Changing a nanobody against a Cardiobacterium tetraphosphatase

The target was the symmetrical bis(5'-nucleosyl)-tetraphosphatase from Cardiobacterium.

Target sequence: MAILAIGDVHGHYEALLRLLDKAGYGDGDELWFVGDLVNRGPDSAGVLRFVHGLARKRVVLGNHDFSILVQAQRFPGNKLQASTLEVLQADDGEELIDGLRKFPLLYADTRLQTVMSHAGLFPQWSLEQGQAASAAVSAQLRGSGYRDFLREIFGNLPNQWSSELRGMDYWRFAVNAFCRMRYLNEDGSLNLEAKDKPKKTKGLQPWFSVAQTCGWRQLFGHWASLGLRTEGNIVCLDGGYAWGGQLAAYDVENRRLAATLSAK

Starting nanobody, numbered sequentially along its chain: QVQLQESGGGLVQAGGSLRLSCAASGSTSKIAATGWYRQAPGKEREFVAGILRNGRTEYADSVKGRFTISRDNDTVYLQMNSLKPEDTAVYYCAAFIPNYKSDGYVTEYWGQGTQVTVSS

The two are predicted to dock like this:
Amino acid sequence: MAILAIGDVHGHYEALLRLLDKAGYGDGDELWFVGDLVNRGPDSAGVLRFVHGLARKRVVLGNHDFSILVQAQRFPGNKLQASTLEVLQADDGEELIDGLRKFPLLYADTRLQTVMSHAGLFPQWSLEQGQAASAAVSAQLRGSGYRDFLREIFGNLPNQWSSELRGMDYWRFAVNAFCRMRYLNEDGSLNLEAKDKPKKTKGLQPWFSVAQTCGWRQLFGHWASLGLRTEGNIVCLDGGYAWGGQLAAYDVENRRLAATLSAK
Amino acid sequence: QVQLQESGGGLVQAGGSLRLSCAASGSTSKIAATGWYRQAPGKEREFVAGILRNGRTEYADSVKGRFTISRDNDTVYLQMNSLKPEDTAVYYCAAFIPNYKSDGYVTEYWGQGTQVTVSS
């Protein structure tokens, strides 16, 4: 029985199936997804149906998953993403969206001493602080007010953590940290603008380069220009398949890649 | 290419009814959503009602219970009952097609608009 963690799928359902076949995925195995199941690829609905049908899974939301949830709150208009409309117009579109919003932002496995999030666990947070932040956002996404939450959640501020953050400020910080983080400013606040690899982005700190309050292994994606890499307890699984790179299946227990699939 | 032609606008007394039609022609099989929008002078265009390929409908709060959207093949209708002077606007039909080749914005097609004037 294997646990396979999957990098950003981005609506590439056929590629996901080929990757799983190459990895020898079968009944009784468990799949973990670092988020960004949807957008860019041609079959976001297919990916969602597959993931929703899995008996043994852990899924965290990425920034593109949040984008589809937000866009689904209103009828199509200017600047609607095609993948959002593709999902919404499907016969089961409401079910696919409803299931997606119920996934958390953080998964923690005590036996494996491993956390998974789309972008990473904010360095100043203990595991308990990260779990509380994920639970608070999930409560909004699962609650009767979820439409109002989704209409208000997008924004870049606040980008500085404080234990005094409350309500939408707290939720927006948490969503930005879990789903959009790459760099920190020198004062430890989120920089949500820089996206290039560390070699080319001077004056900013990759979030994983500062001291981590939580000492567990971290599985994440989001950072295609960083690419597939392991660096101590930091495991990036975003090989950039949507941009011509690789899709990865990572054997969580054996701490190695089980398979990769090149977009070429 | 999709072309949209609105019809059915005109002048009506408050409390009256009009039925707008939006006839689509061209490559219509890929239309995933069709909507009605309106723009009054000096105001921004606003959503009125829409229908998805799967039959799901949506309405702006200001028209719920008074307007009904429906589809028959390539023609989408907006039945407007209990009309009020504030419903006076140019009504536009729009059709939306997802781009299956890449992750990007939907392709939009718009009609020329039809005037609805509700007298008090």

Every structure and every effect on binding described here came from computation, not experiment.

1. The first round paired G35N in CDR1 with G50R in CDR2. Both glycines only grazed the target's Phe75. Predicted binding weakened sharply relative to the starting design, which remained the baseline. The variant had no reliable pose to inspect. Larger side chains may have crowded Phe75, but neither change could be blamed alone.

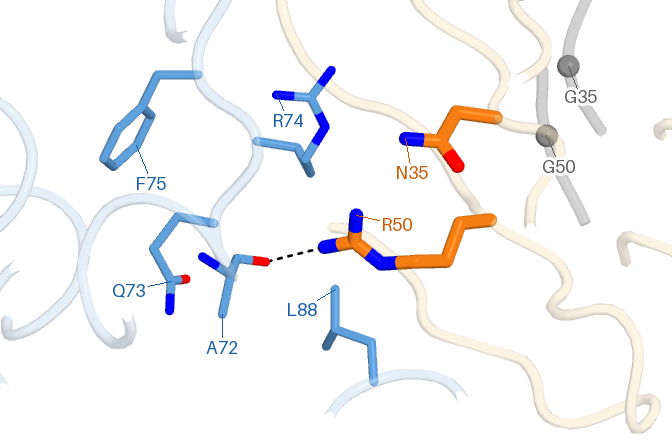
G35N and G50R near the target's Arg74 and Phe75, with old side chains in gray, new ones in orange and target residues in blue. Throughout, dashed lines are the polar contacts of just the one model drawn; a bond that most other predictions lack is treated as absent in the text.

2. Next came P98E and S102Q, both in CDR3. Pro98 lay against the target's Ala82 and Leu85, while Ser102 had no stable partner. With these changes, recognition was expected to deteriorate severely, and they were dropped. No dependable pose emerged. Perhaps the loop needed proline's rigidity, or a glutamate sat poorly near the target's acidic Glu86.

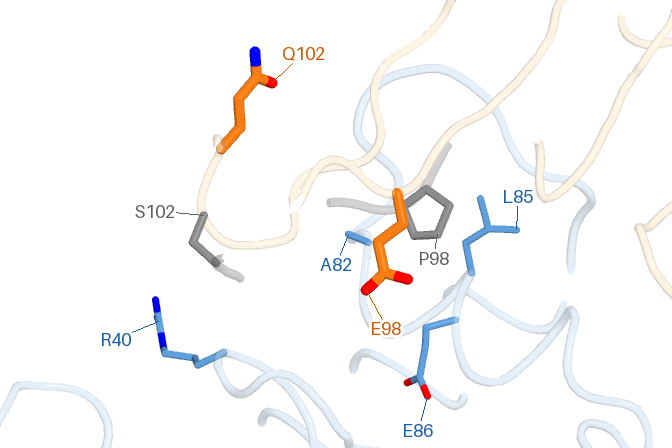
P98E and S102Q, laid onto the earlier design's pose, with the target's Ala82, Leu85 and Glu86.

3. This round tested Y100R and G104Q in CDR3. Tyr100 rested on the target's Glu86, and Gly104 shared a backbone hydrogen bond with its Ala82. The variant was predicted to bind about as strongly as the baseline, which stayed in place. Arg100 formed a salt bridge with Glu86 and a hydrogen bond to the target's Pro42 backbone, while Gln104 kept the bond to Ala82. The new polar contacts may only have repaid the cost of shedding water.

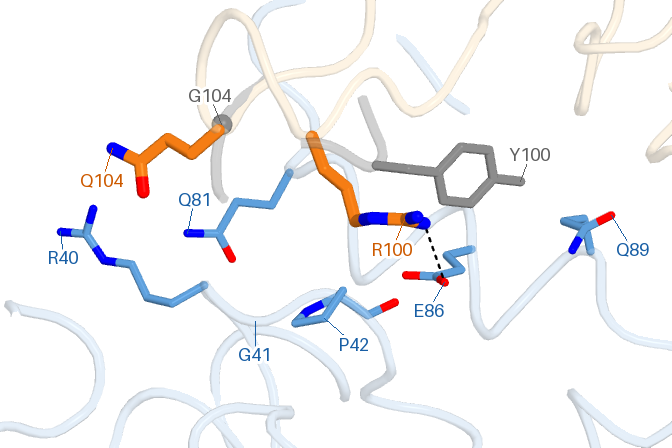
Y100R and G104Q with the target's Pro42, Gln81 and Glu86.

4. We turn to L52Y in CDR2, where the leucine touched the target's Phe75 and Leu88. Modelled binding was judged better, and this variant became the baseline. Tyr52 kept both partners and also reached the target's Pro76, Leu85 and Gln89, so the broad ring probably covered this largely hydrophobic patch more fully. Nearby, the binder's Arg56 met the target's Glu94 and hydrogen-bonded to its Leu88 backbone, while the binder's Glu58 bonded to the Phe75 backbone.

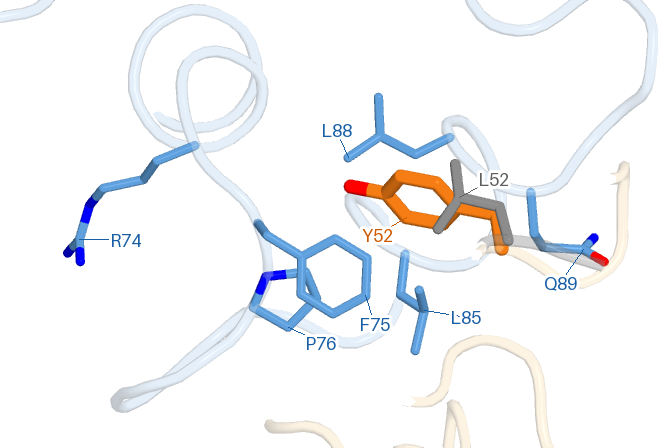
L52Y with the target's Phe75, Pro76, Leu85, Leu88 and Gln89.

5. Back in CDR3, the changes were N99K and V106L. Asn99 brushed the target's Ala82. Val106 sat against its Leu80, Ala82 and Leu85, with a backbone hydrogen bond to Leu80. The prediction was much weaker binding, so the baseline stood. Lys99 still hardly touched Ala82, and Leu106 added the target's Pro76 but lost the hydrogen bond. Leucine's different branching may have displaced the backbone, although the lysine could also have contributed.

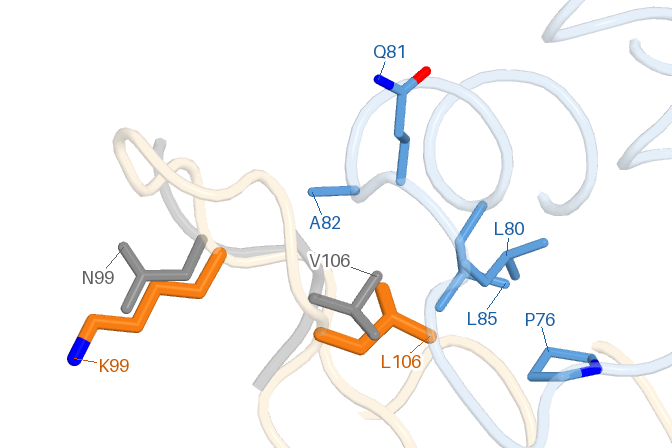
N99K and V106L with the target's Pro76, Leu80, Ala82 and Leu85.

6. G35E revisited the CDR1 glycine at the edge of the target's Phe75. Recognition was predicted to fall steeply, and the glycine stayed. Glu35 made a salt bridge with the target's Arg74, but the whole pose shifted. The binder's Phe47 and Tyr52 also met Arg74, while its Ala33 left Phe75 and its Ala32 left the target's Leu85 and Gln89. The charge pair apparently could not make up for the disturbed fit.

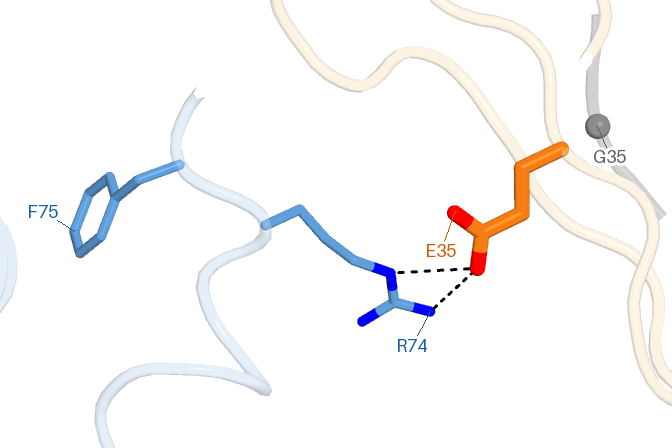
G35E with the target's Arg74 and Phe75.

7. Y100R was now paired with V106I. In this baseline, Tyr100 contacted the target's Pro42, Ala82 and Glu86, and Val106 still lay against its Leu80, Ala82 and Leu85. Computed binding was about as strong as before, and neither change was adopted. Arg100 found no lasting partner this time, so its earlier salt bridge looked unreliable. Ile106 kept valine's contacts, including the backbone bond to Leu80, plausibly because both side chains branch at the beta carbon.

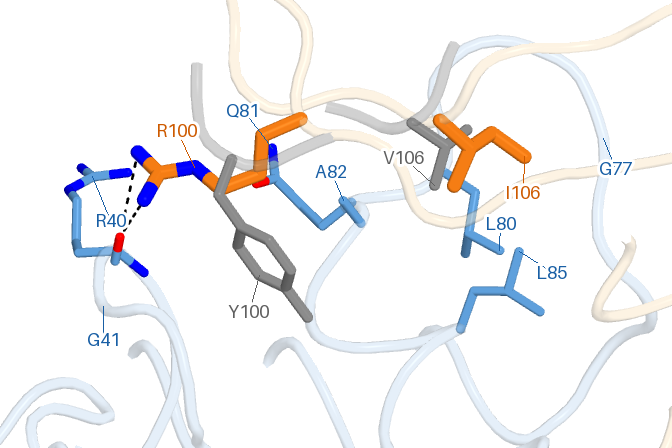
Y100R and V106I with the target's Arg40, Leu80, Ala82 and Leu85.

8. The next pair was A32G in CDR1 and S102N in CDR3. Ala32 leaned on the target's Leu85 and Gln89, whereas Ser102 had no consistent contact. The variant was judged the better binder in the model, and both changes entered the baseline. Gly32 only skimmed those target residues, and Asn102 remained unpartnered. The binder's Asn54 and Arg56 lost hydrogen bonds to the target's backbone at Gln89 and Leu88, respectively. The contacts did not explain the gain, and neither change could take sole credit.

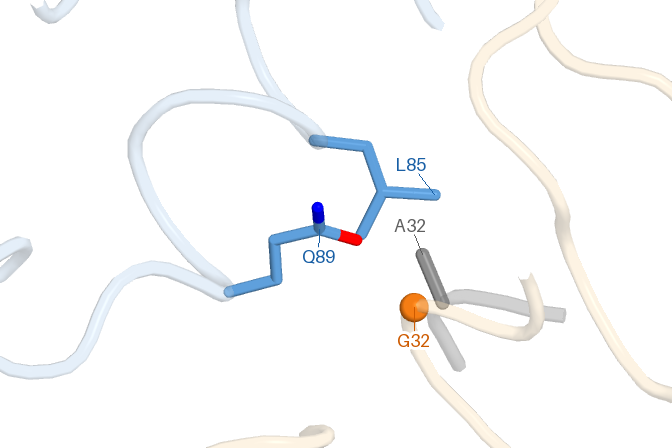
A32G with the target's Leu85 and Gln89.

9. G35S placed a small polar side chain where the glycine just reached the target's Phe75. Predicted binding weakened relative to the baseline, and the change was set aside. Ser35 pressed against Phe75, but the binder's Glu58 lost its hydrogen bond to that residue's backbone. Together with the asparagine and glutamate variants, this suggested that there was little room for a side chain here.

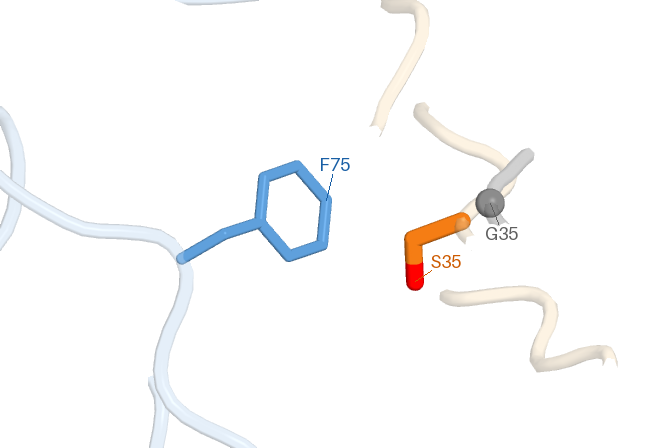
G35S with the target's Phe75.

10. Y100F removed the hydroxyl from the CDR3 tyrosine, which by now lay across the target's Gly41, Pro42, Ala82 and Ser83 and hydrogen-bonded to its Glu86. Recognition was expected to improve, and the variant became the baseline. Phe100 kept all those neighbors, touching Glu86 without the hydrogen bond. The ring probably supplied the useful contact, while the hydroxyl may have cost more to strip of water than its bond returned.

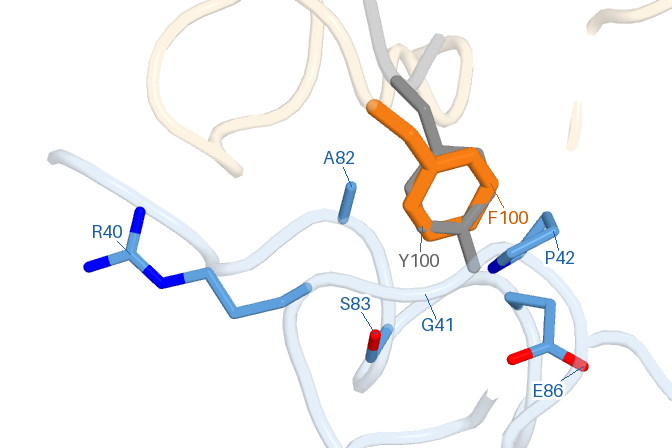
Y100F with the target's Gly41, Pro42, Ala82, Ser83 and Glu86.

11. P98Y replaced the CDR3 proline, which now rested on the target's Leu85 and Glu86. This binder was predicted to bind more weakly than the baseline, so the proline was retained. Tyr98 held both contacts and added the target's Ala82 and Gln89, so lost contact was not the explanation. As with the earlier glutamate, the loop may have missed the shape that proline imposed.

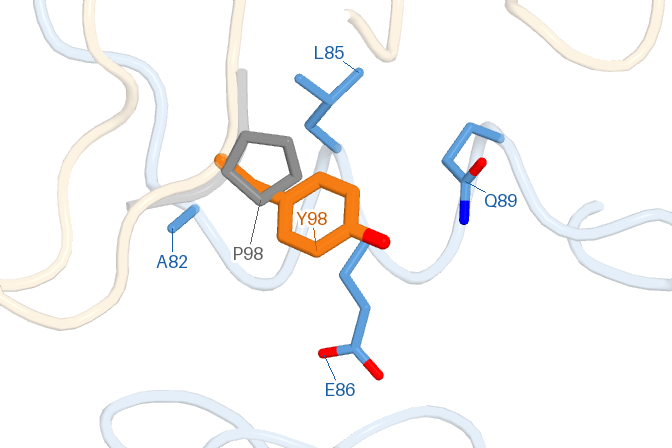
P98Y with the target's Ala82, Leu85, Glu86 and Gln89.

12. F96H changed another CDR3 residue, whose ring sat against the target's Pro76. Its computed binding was judged worse, and the baseline was kept. His96 still met Pro76 and also touched the target's Phe75. A smaller, more polar ring was probably a poorer match for these hydrophobic neighbors.

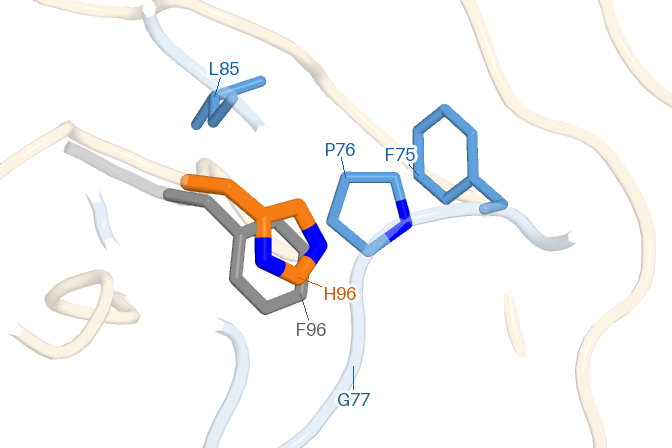
F96H with the target's Phe75 and Pro76.

13. G32L put a leucine in CDR1, where the glycine lightly touched the target's Leu85 and Gln89. The model indicated far weaker binding, and Gly32 stayed. Leu32 made firmer contact with both, and the binder's Tyr52 also reached Gln89. However, its Pro98 came away from the target's Leu85 and Glu86, and its Asn54 switched a hydrogen bond from the target's Leu88 backbone to that of Gln89. The added bulk seemed to have pushed neighboring loops out of place.

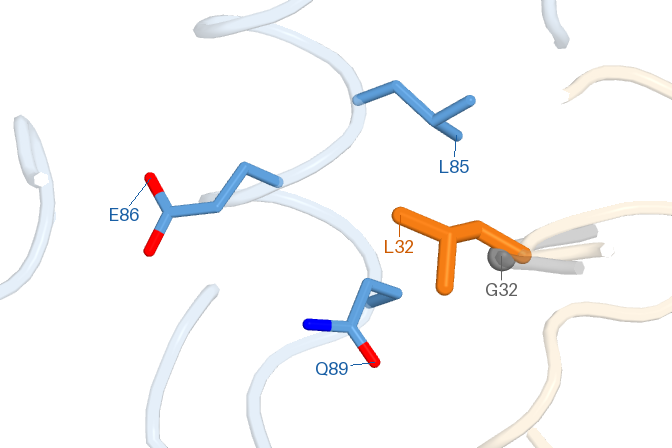
G32L with the target's Leu85, Glu86 and Gln89.

14. F96V exchanged the CDR3 ring beside the target's Pro76 for a short, branched side chain. Recognition was predicted to deteriorate greatly, and the change was discarded. Val96 touched the target's Pro76 and Leu85, and the binder's Glu108 gained contacts with its Gly77 and Asn78. Yet the binder's Tyr52 left Leu85, its Pro98 left the target's Glu86, and its Glu58 lost the bond to the target's Phe75 backbone. Taken with the histidine result, this suggested that the site needed both size and hydrophobicity.

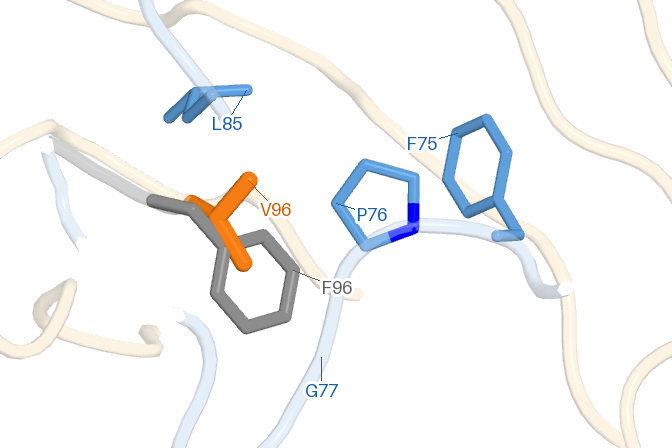
F96V with the target's Phe75, Pro76 and Leu85.

The best design overall was the baseline from round 10, carrying A32G, L52Y, Y100F and S102N. It had a confidently modelled interface and was predicted to bind far better than the starting nanobody.

Final sequence: QVQLQESGGGLVQAGGSLRLSCAASGSTSKIGATGWYRQAPGKEREFVAGIYRNGRTEYADSVKGRFTISRDNDTVYLQMNSLKPEDTAVYYCAAFIPNFKNDGYVTEYWGQGTQVTVSS

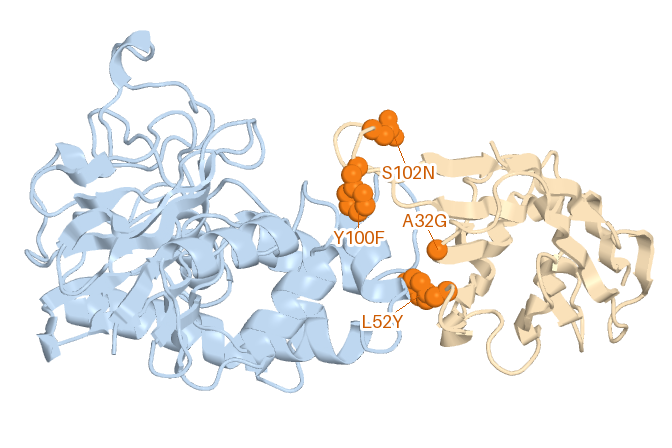
The final complex, with the target in pale blue, the binder in pale orange and side chains that differ from the start as orange spheres.

So what did this target want? The predictions favored aromatic rings on its nonpolar surfaces: the binder's Tyr52 across the target's Phe75, Pro76, Leu85 and Leu88, Phe96 against Pro76, and Phe100 over Gly41, Pro42 and Ala82. The binder's Ala33 and Phe47 completed the surroundings of Phe75.

Hydrogen bonds to the target's backbone ran from the binder's Tyr37 to Pro76, Asn54 to Leu88 and Ala90, Glu58 to Phe75, Gly104 to Ala82, and Val106 to Leu80. The binder's Arg56 formed a salt bridge with the target's Glu94. Of these binder positions, only 104 and 106 were varied.

Elsewhere on the binder, the predictions favored proline at 98, a beta-branched residue at 106, glycine at 35 and very little bulk at 32. They argued against crowding the target's Phe75 or Leu85, against a smaller or more polar residue at binder position 96, and against accepting a salt bridge or extra contact at the expense of the surrounding fit.